Engineer: The target is a Nif11 domain-containing protein from Synechococcales: MARDELHPGGFSMSKQQLEQFLDKAAGSVSLKQQIDQCGTDNACLVALGRENGHTFSAATVSRWQRDHV

The starting antibody Fv, numbered sequentially along its heavy (H:) and light (L:) chains, is: VH: EVQLVQSGAEVKKPGASVKVSCKASGYTFTSEYMHWVRQAPGQGLEWIGYILPDLGRATYRRKFQGRVTMTADTSTSTVYMELSSLRSEDTAVYYCARKNTEKTSVSGFSYWGQGTLVTVSS VL: DVQVTQSPSSLSASVGDRVTITCRSSQSLLEDDGYYDLSWYLHKPGKAPQLLIYEASNRFSGVPDRFSGSGSGTDFTLTISSLQPEDFATYYCQQRYNVRLTFGQGTKVEIK

Here is the predicted structure of the unmutated complex.
């Protein structure tokens, strides 16, 4: 079950949270390195985001990567 | 209109390095990933890696790790791919390519440079 | 790295023939959001590759209806329902899984 179906605006909020996290990373060498260490593990990125004040799902990460990379 | 214009053909000796450029126009250069793909004579397409110009962040196919470096110059909207320790099997046409992200996101490469022939010969 | 293997490596066909090319990945291409990032390209000598299909089954803008893509998991197919003279070319599948890409080895479609 997708998070959006359980929470109004959830997928849109999740995307905004991911984008805010990536903006934060753009200004931080340390955070860039931590993201690189996650490699292809989306759960790692989700956990790292949460540790840095941003909540987003693995599905959001996959969608963003497909749309941008 | 999106355009990707690459530098001209290069002839190199084994052991040298080559740096190919790809000048971009018609879109927001810094926020779009740029990929590099090559094709050796008689061979298929081979993905090399990508760079995000804004961050200078690159990811390379393992085969090229340690020999390839991608950089970007945001002031000239140009991406560079440098391949070192050249061998004869590196002879290929090298392409820069990007996705169409303008209206509906398309996951394949819809924009390609014209290609740059790099010849490695003794 | 995820590998993709095309079949056949080459084929001979006539104008009007139905052509089917398969692409098999070394592991499932199912992404966390439920989609398959598998693309098909047409490539002619001296030209850049042309995108035909993205996300396994979506036809790119301007691509004729005779081209269609299907598949899921590890097995994907490109079909040309009625081959035209301009379709003699080499075809490549390309996967993206967790931001890393590989191309299949190609399928050359030649005039019989």
């Amino acid at each position: 079950m997708a998070r959006d179906e359980l929470h109004p605006g959830g997928f849109s909020m999740s995307k905004q949270q991911l984008e805010q996290f990536l903006d934060k990373a753009a200004g931080s060498v340390s955070l860039k390195q931590q993201i690189d260490q996650c490699g292809t593990d989306n759960a790692c990125l989700v956990a790292l985001g949460r540790e840095n004040g941003h909540t987003f799902s693995a599905a959001t990460v996959s969608r963003w990567q497909r749309d941008h990379v | 209109e999106v355009q990707l214009v690459q530098s001209g053909a290069e002839v190199k000796k084994p052991g040298a390095s080559v740096k190919v450029s790809c000048k971009a126009s018609g879109y927001t250069f810094t926020s779009e990933y740029m990929h590099w793909v090559r094709q050796a004579p008689g061979q298929g397409l081979e993905w090399i890696g990508y760079i995000l110009p804004d961050l200078g962040r690159a990811t390379y196919r393992r085969k090229f790790q340690g020999r390839v470096t991608m950089t970007a110059d945001t002031s000239t909207s140009t991406v560079y791919m440098e391949l070192s320790s050249l061998r004869s099997e590196d002879t290929a046409v090298y392409y820069c390519a990007r996705k169409n992200t303008e209206k509906t996101s398309v996951s394949g490469f819809s924009y390609w440079g014209q290609g740059t022939l790099v010849t490695v010969s003794s | 790295d995820v590998q993709v293997t095309q079949s056949p490596s080459s084929l001979s066909a006539s104008v009007g023939d139905r052509v089917t090319i398969t692409c098999r990945s070394s592991q499932s291409l199912l992404e966390d959001d439920g989609y398959y990032d598998l693309s098909w390209y047409l490539h002619k000598p001296g030209k850049a590759p042309q995108l035909l299909i993205y996300e396994a089954s979506n036809r790119f803008s301007g691509v004729p209806d005779r081209f269609s893509g299907s598949g899921s998991g590890t097995d994907f197919t490109l079909t040309i329902s009625s081959l035209q003279p301009e379709d003699f070319a080499t075809y490549y599948c390309q996967q993206r899984y967790n931001v890393r890409l590989t191309f299949g080895q190609g399928t050359k479609v030649e005039i019989k």

Analyst: The structures are computed, so every effect on binding is a prediction, not a measurement.

Engineer: What happens with H:Y33->D and H:K99->V? The tyrosine rests against target W64, H68 and V69. The lysine touches V69 and hydrogen-bonds to the target backbone at R66 and D67.

Analyst: Predicted affinity is about level, so the start remains the parent sequence. Neither new residue keeps a steady contact, and the binder adopts a different pose, so the tie says little about the original contacts.

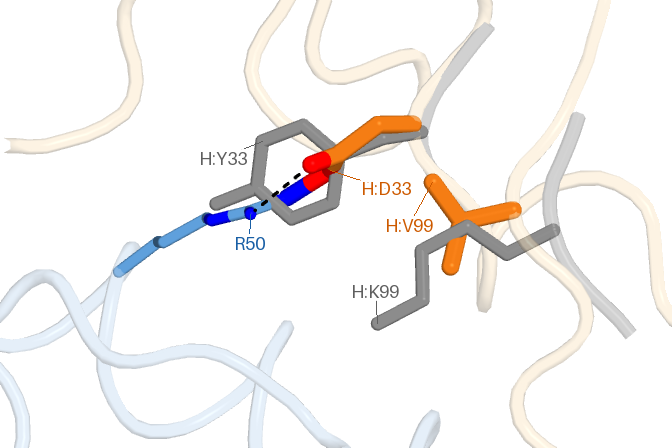
H:Y33->D and H:K99->V with target R50, the old binder overlaid on the new pose; old side chains are gray, new ones orange and target residues blue. Here and below, any dashes link polar atoms that lie close in one sampled model; the text follows the consensus of the predictions, so the two can differ.

Engineer: And H:Y33->P with H:L55->D, where the leucine touches target A26?

Analyst: This mutant is a poorer predicted binder, with no reliable pose. Proline may distort the loop, or aspartate may be ill suited to a nonpolar contact.

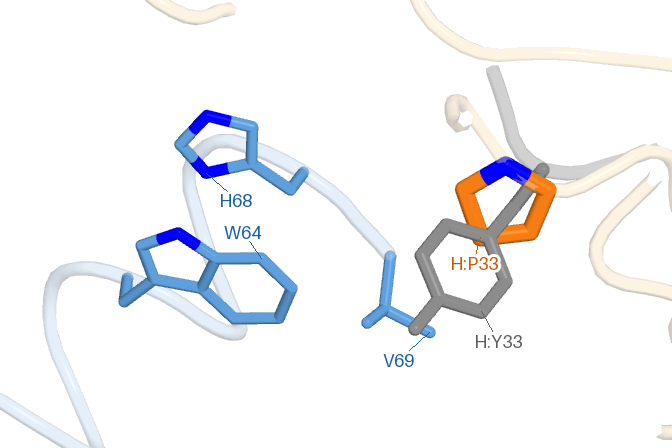
H:Y33->P overlaid on the earlier pose, with target W64, H68 and V69.

Engineer: What about H:Y33->S with L:D33->L? That aspartate touches target A59 and S62 and forms a salt bridge with R66.

Analyst: Predicted affinity hardly moves. The serine hydrogen-bonds to the backbone of target H68, and the leucine lies against S62 and R63. New contacts, including H:L52 against target W64, may offset the losses.

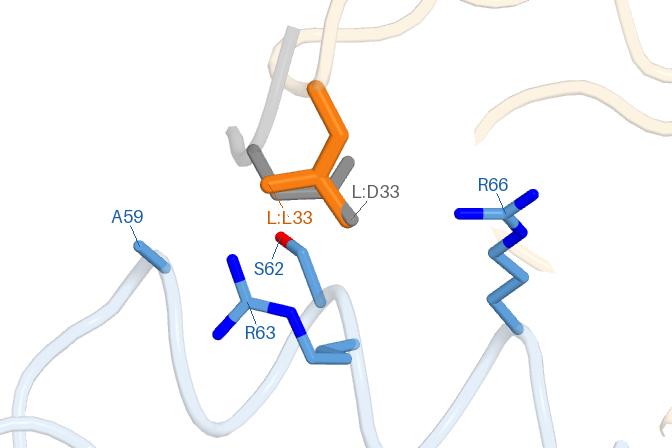
L:D33->L with target A59, S62, R63 and R66.

Engineer: Suppose those same residues get H:Y33->L and L:D33->N instead.

Analyst: Predicted affinity falls. No dependable pose emerges, so contacts cannot explain why this pair fares worse than the previous one.

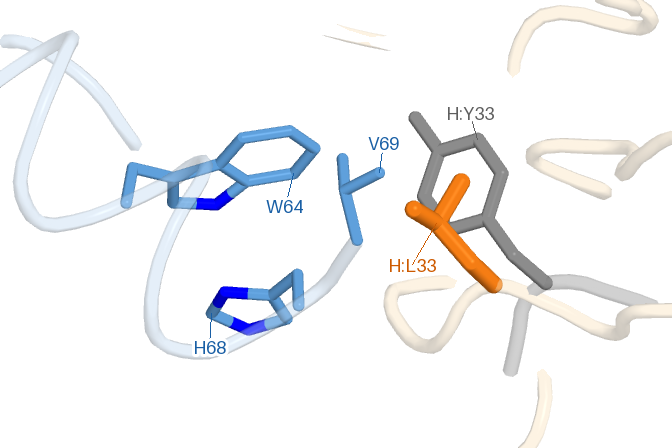
H:Y33->L with target W64, H68 and V69.

Engineer: How do H:S105->W and L:D37->W fare? The serine hydrogen-bonds to target D67, and the aspartate touches target R66.

Analyst: The mutant is a comparable predicted binder. H:W105 finds no steady partner, and L:W37 only grazes target R66 and V69. H:T104 picks up contact with target D67, perhaps compensating for the serine.

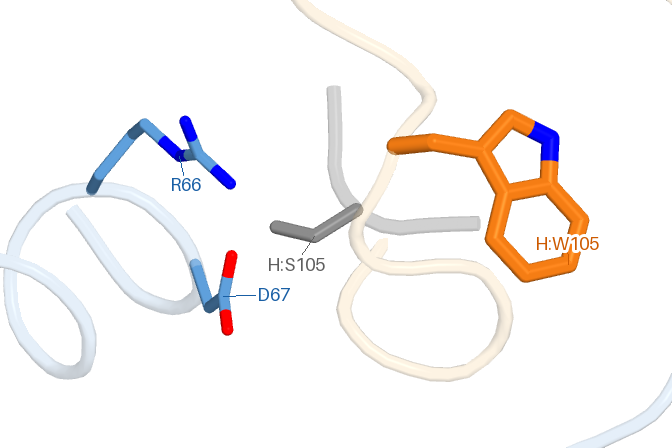
H:S105->W with target R66 and D67.

Engineer: Take H:R57->P and L:N98->D. The arginine forms a salt bridge with target D36, and the asparagine hydrogen-bonds to the backbone of target T40.

Analyst: That gives a poorer predicted binder, whose placement is uncertain. Proline cannot keep the salt bridge, and aspartate lacks asparagine's side-chain hydrogen-bond donor; either could matter.

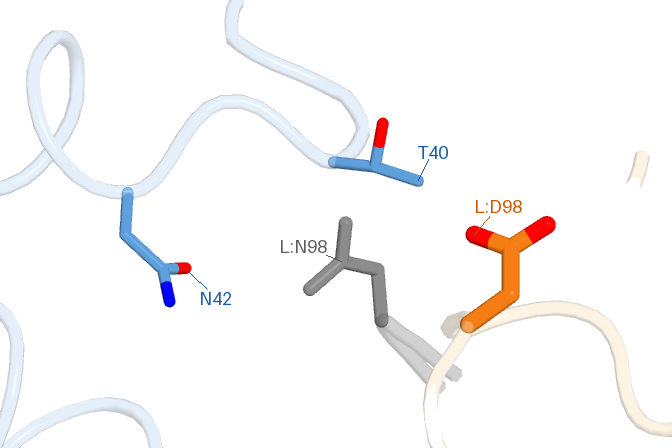
L:N98->D overlaid on the earlier pose, with target T40 and N42.

Engineer: What if H:R57->P comes with H:K99->R, at the lysine that reaches target R66, D67 and V69?

Analyst: Predicted affinity falls here too, and the pose is unresolved. Proline is the shared suspect, though arginine's broader tip might also fit badly despite keeping the charge.

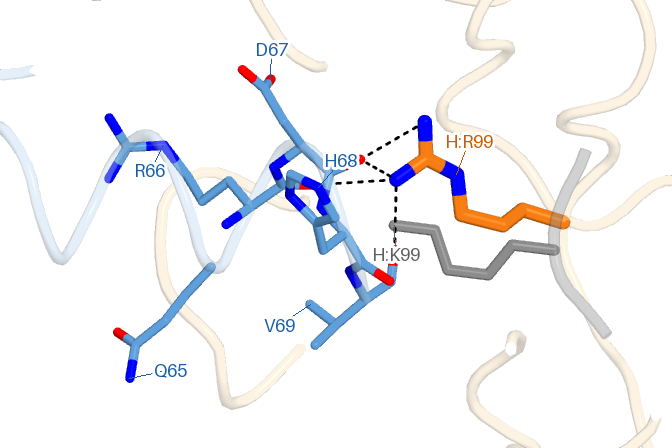
H:K99->R with target residues Q65 through V69.

Engineer: And H:K99->T with L:D32->S? The aspartate hydrogen-bonds to target N42 and, through its backbone, S62, and touches A58.

Analyst: It is a poorer predicted binder than the parent sequence, with no trustworthy pose. Threonine is probably too short for the lysine's hydrogen bonds, but the two edits cannot be separated.

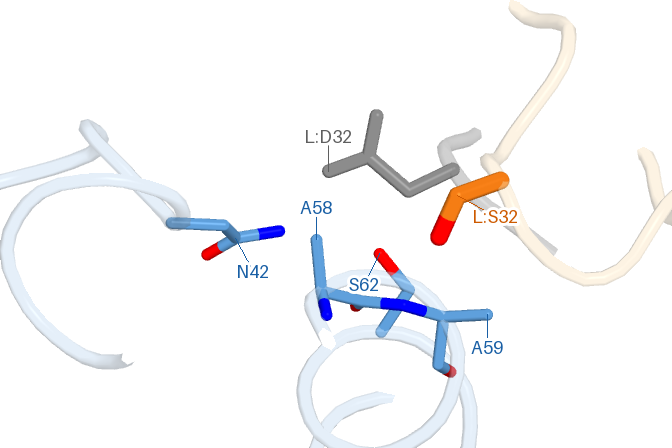
L:D32->S overlaid on the earlier pose, with target N42, A58, A59 and S62.

Engineer: What about H:D54->K and H:R57->I? The aspartate has no steady target contact, while the arginine pairs with target D36.

Analyst: Predicted affinity rises sharply, and this mutant becomes the parent sequence. H:K54 forms a salt bridge with target D23 and touches A26, while H:I57 nestles against target K32, I35 and D36. Reversing the charge near D23 plausibly helps, and nonpolar packing on the helix may outweigh the lost salt bridge. Neither edit can be credited alone. Elsewhere, L:R96 gains a hydrogen bond to the backbone of target R66.

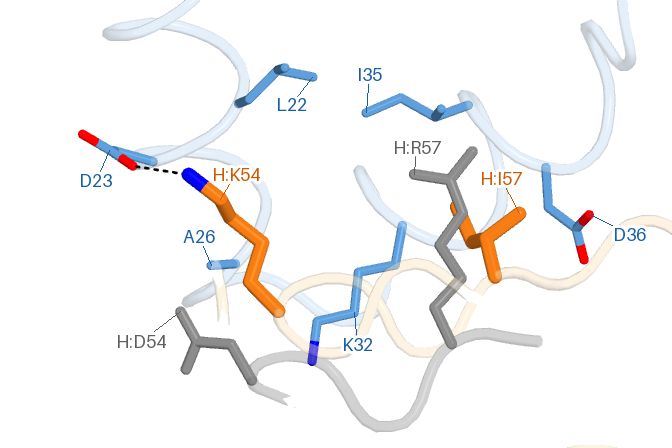
H:D54->K and H:R57->I with target L22, D23, A26, K32, I35 and D36.

Engineer: From there, consider H:I57->Q at that helix contact, plus L:R96->W. The arginine touches target R66 and V69 and hydrogen-bonds to their backbones.

Analyst: The result is a far poorer predicted binder that cannot be placed reliably. Glutamine may weaken the nonpolar packing, and tryptophan is unlikely to reproduce arginine's hydrogen bonds.

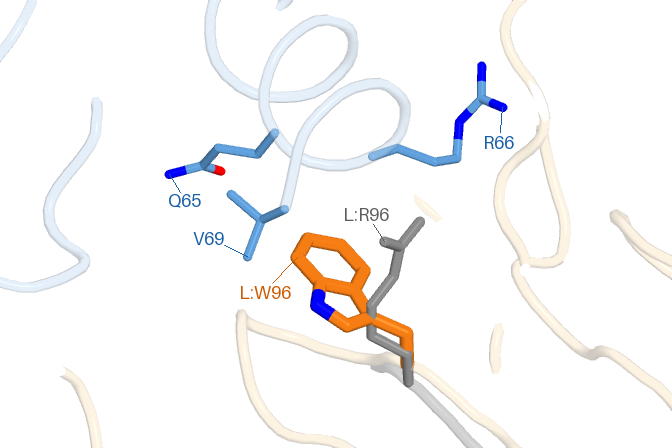
L:R96->W with target Q65, R66 and V69.

Engineer: How about H:Y33->N and L:D37->P? The tyrosine still lies against target W64, H68 and V69, while the aspartate only brushes R66.

Analyst: Predicted affinity falls. The asparagine hydrogen-bonds to the backbone of target H68 and touches V69, but loses W64. The proline has no steady contact and may disturb its neighbors, since L:R96 loses its bond to target R66.

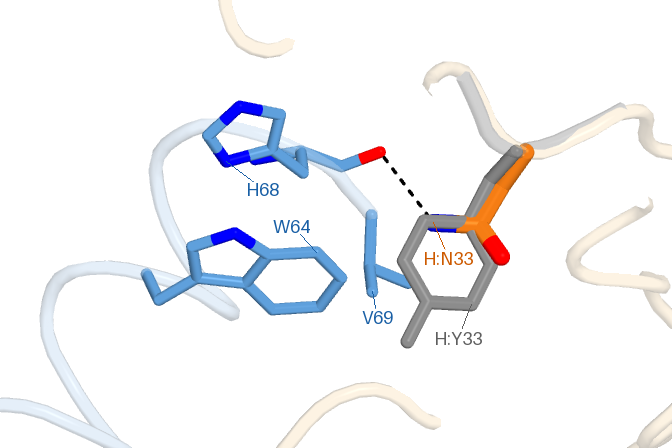
H:Y33->N with target W64, H68 and V69.

Engineer: What do L:D33->T and L:R96->S do? Both old residues engage target R66, the aspartate by a salt bridge and the arginine at its backbone.

Analyst: There is a steep fall in predicted affinity. The threonine only skims target P8 and R63, the serine has no steady contact, and L:V99 loses target V69. Since an earlier mutant tolerates losing L:D33, the missing arginine is the likelier cause.

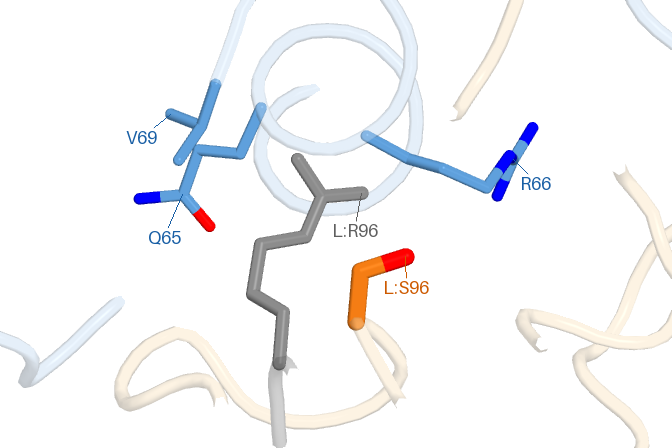
L:R96->S with target Q65, R66 and V69.

Engineer: And L:D33->F with H:S105->R, where the serine now just grazes target D67?

Analyst: Predicted affinity is essentially unchanged. The phenylalanine leans on target R63 instead of pairing with R66. The arginine forms a salt bridge with target D67 but sits near the positive R66, so attraction and repulsion may cancel.

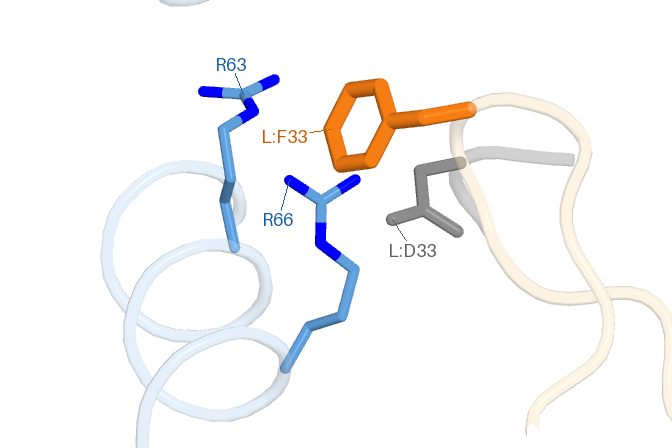
L:D33->F with target R63 and R66.

Engineer: Consider H:H35->L and H:L52->A. The histidine contacts target V69, and the leucine lightly touches target W64.

Analyst: This is a much poorer predicted binder. Neither replacement holds a contact, and despite some gains nearby, H:K99 and L:R96 lose their bonds to the target backbone at D67 and R66, respectively. The original residues may help seat the target's C-terminal end.

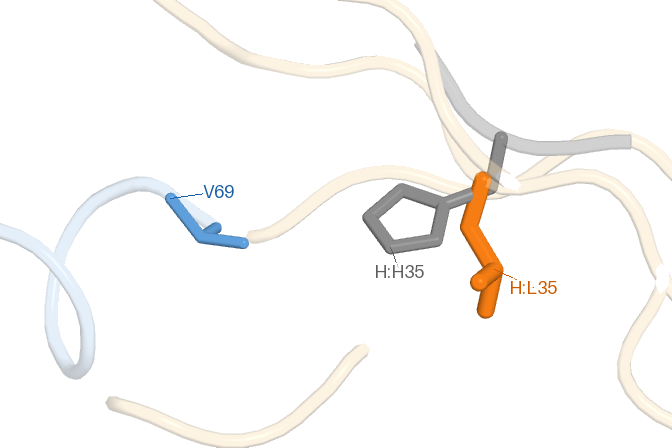
H:H35->L with target V69.

Engineer: What about H:K54->G and L:Y35->D? The lysine pairs with target D23 and touches A26, while the tyrosine has marginal contact with target R66.

Analyst: Predicted affinity falls a long way. The glycine scarcely reaches target A26 and K32, and the aspartate's contact with R66 is just as faint. The lost salt bridge is a plausible cause, though the light-chain edit may contribute.

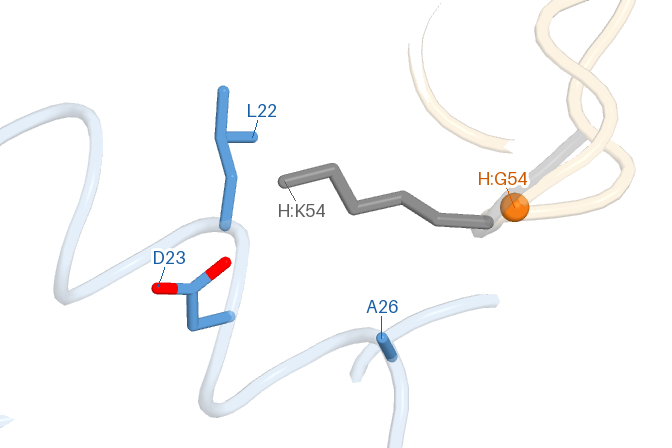
H:K54->G with target L22, D23 and A26.

Engineer: How do L:E31->W and L:D33->Y compare? The glutamate rests against target R66, and the aspartate pairs with its charge.

Analyst: As a predicted binder, the mutant roughly matches the parent sequence. The tryptophan lies against target R66 and the tyrosine against R63. Aromatic rings can stack on arginine, which may make up for the lost charges.

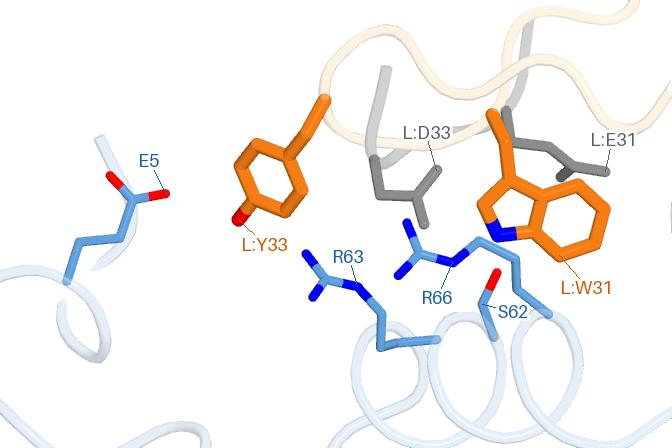
L:E31->W and L:D33->Y with target E5, S62, R63 and R66, the old binder overlaid on the new pose.

Engineer: And H:K54->Y with L:R96->W, replacing the partners of target D23 and of the R66 and V69 backbones?

Analyst: Predicted affinity falls heavily, with no convincing pose. Both edits swap a flexible positive side chain for a bulky ring, probably sacrificing those polar contacts.

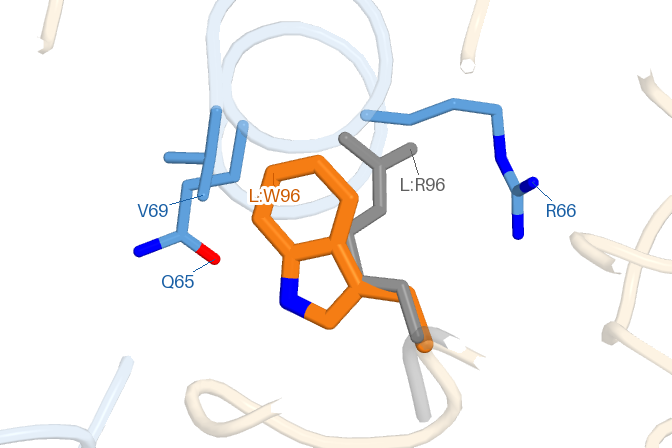
L:R96->W overlaid on the earlier pose, with target Q65, R66 and V69.

Engineer: What happens with H:L52->F and L:E31->D? The leucine only just reaches target W64, and the glutamate lies against target R66.

Analyst: This mutant is a better predicted binder and becomes the parent sequence. H:F52 packs against target W64, and L:D31 forms a salt bridge with target R3. L:D33 also gains a hydrogen bond to target H7 and a salt bridge with R63, while H:L55 loses target A26 and H:K99 its bond to R66. Fuller aromatic packing, better charge pairing or both could explain the rise.

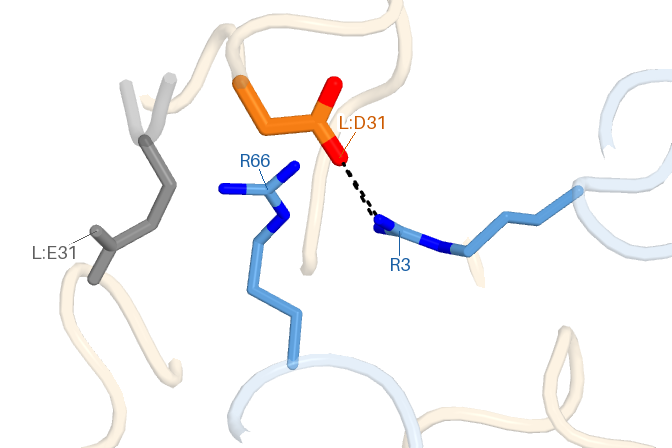
L:E31->D with target R3 and R66.

Engineer: Which design ranks best overall?

Analyst: The one carrying H:L52->F, H:D54->K, H:R57->I and L:E31->D. It is a far better predicted binder than the start, with a confidently modeled interface: VH: EVQLVQSGAEVKKPGASVKVSCKASGYTFTSEYMHWVRQAPGQGLEWIGYIFPKLGIATYRRKFQGRVTMTADTSTSTVYMELSSLRSEDTAVYYCARKNTEKTSVSGFSYWGQGTLVTVSS VL: DVQVTQSPSSLSASVGDRVTITCRSSQSLLDDDGYYDLSWYLHKPGKAPQLLIYEASNRFSGVPDRFSGSGSGTDFTLTISSLQPEDFATYYCQQRYNVRLTFGQGTKVEIK

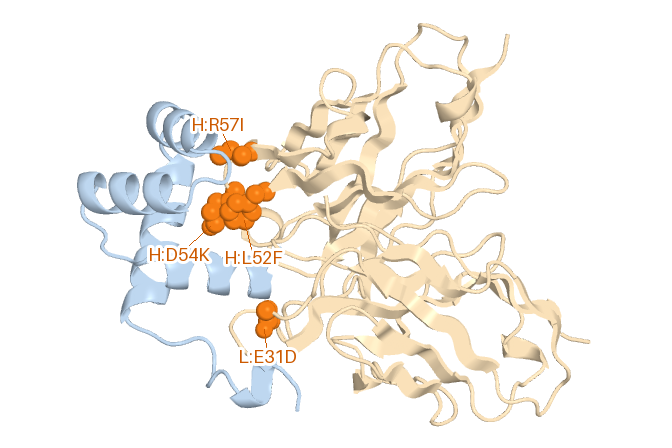
The whole final complex, with the target pale blue, the binder pale orange and side chains that differ from the start as orange spheres.

Engineer: So what does this target want from a binder?

Analyst: The edits come in pairs, so individual preferences are inferences. Against the target's helices, the predictions favor an aromatic ring at H:52 for W64, a positive side chain at H:54 for D23, and a branched nonpolar one at H:57 for I35 and its neighbor D36.

At the target's C-terminal end, they favor keeping L:R96 and probably H:K99 as long hydrogen-bond donors to the backbone, with the rings of H:H35 and H:Y33 against V69. In the best design, the acidic L:D31, L:D32, L:D33, L:D37 and L:E55 meet the target arginines R3, R63 and R66, although L:33 also accepts an aromatic ring.

The predictions argue against proline at H:33, H:57 or L:37, against replacing H:K54 or L:R96, and against giving up the packing at H:35 and H:52 together. Extra bulk at H:105 shows no predicted benefit.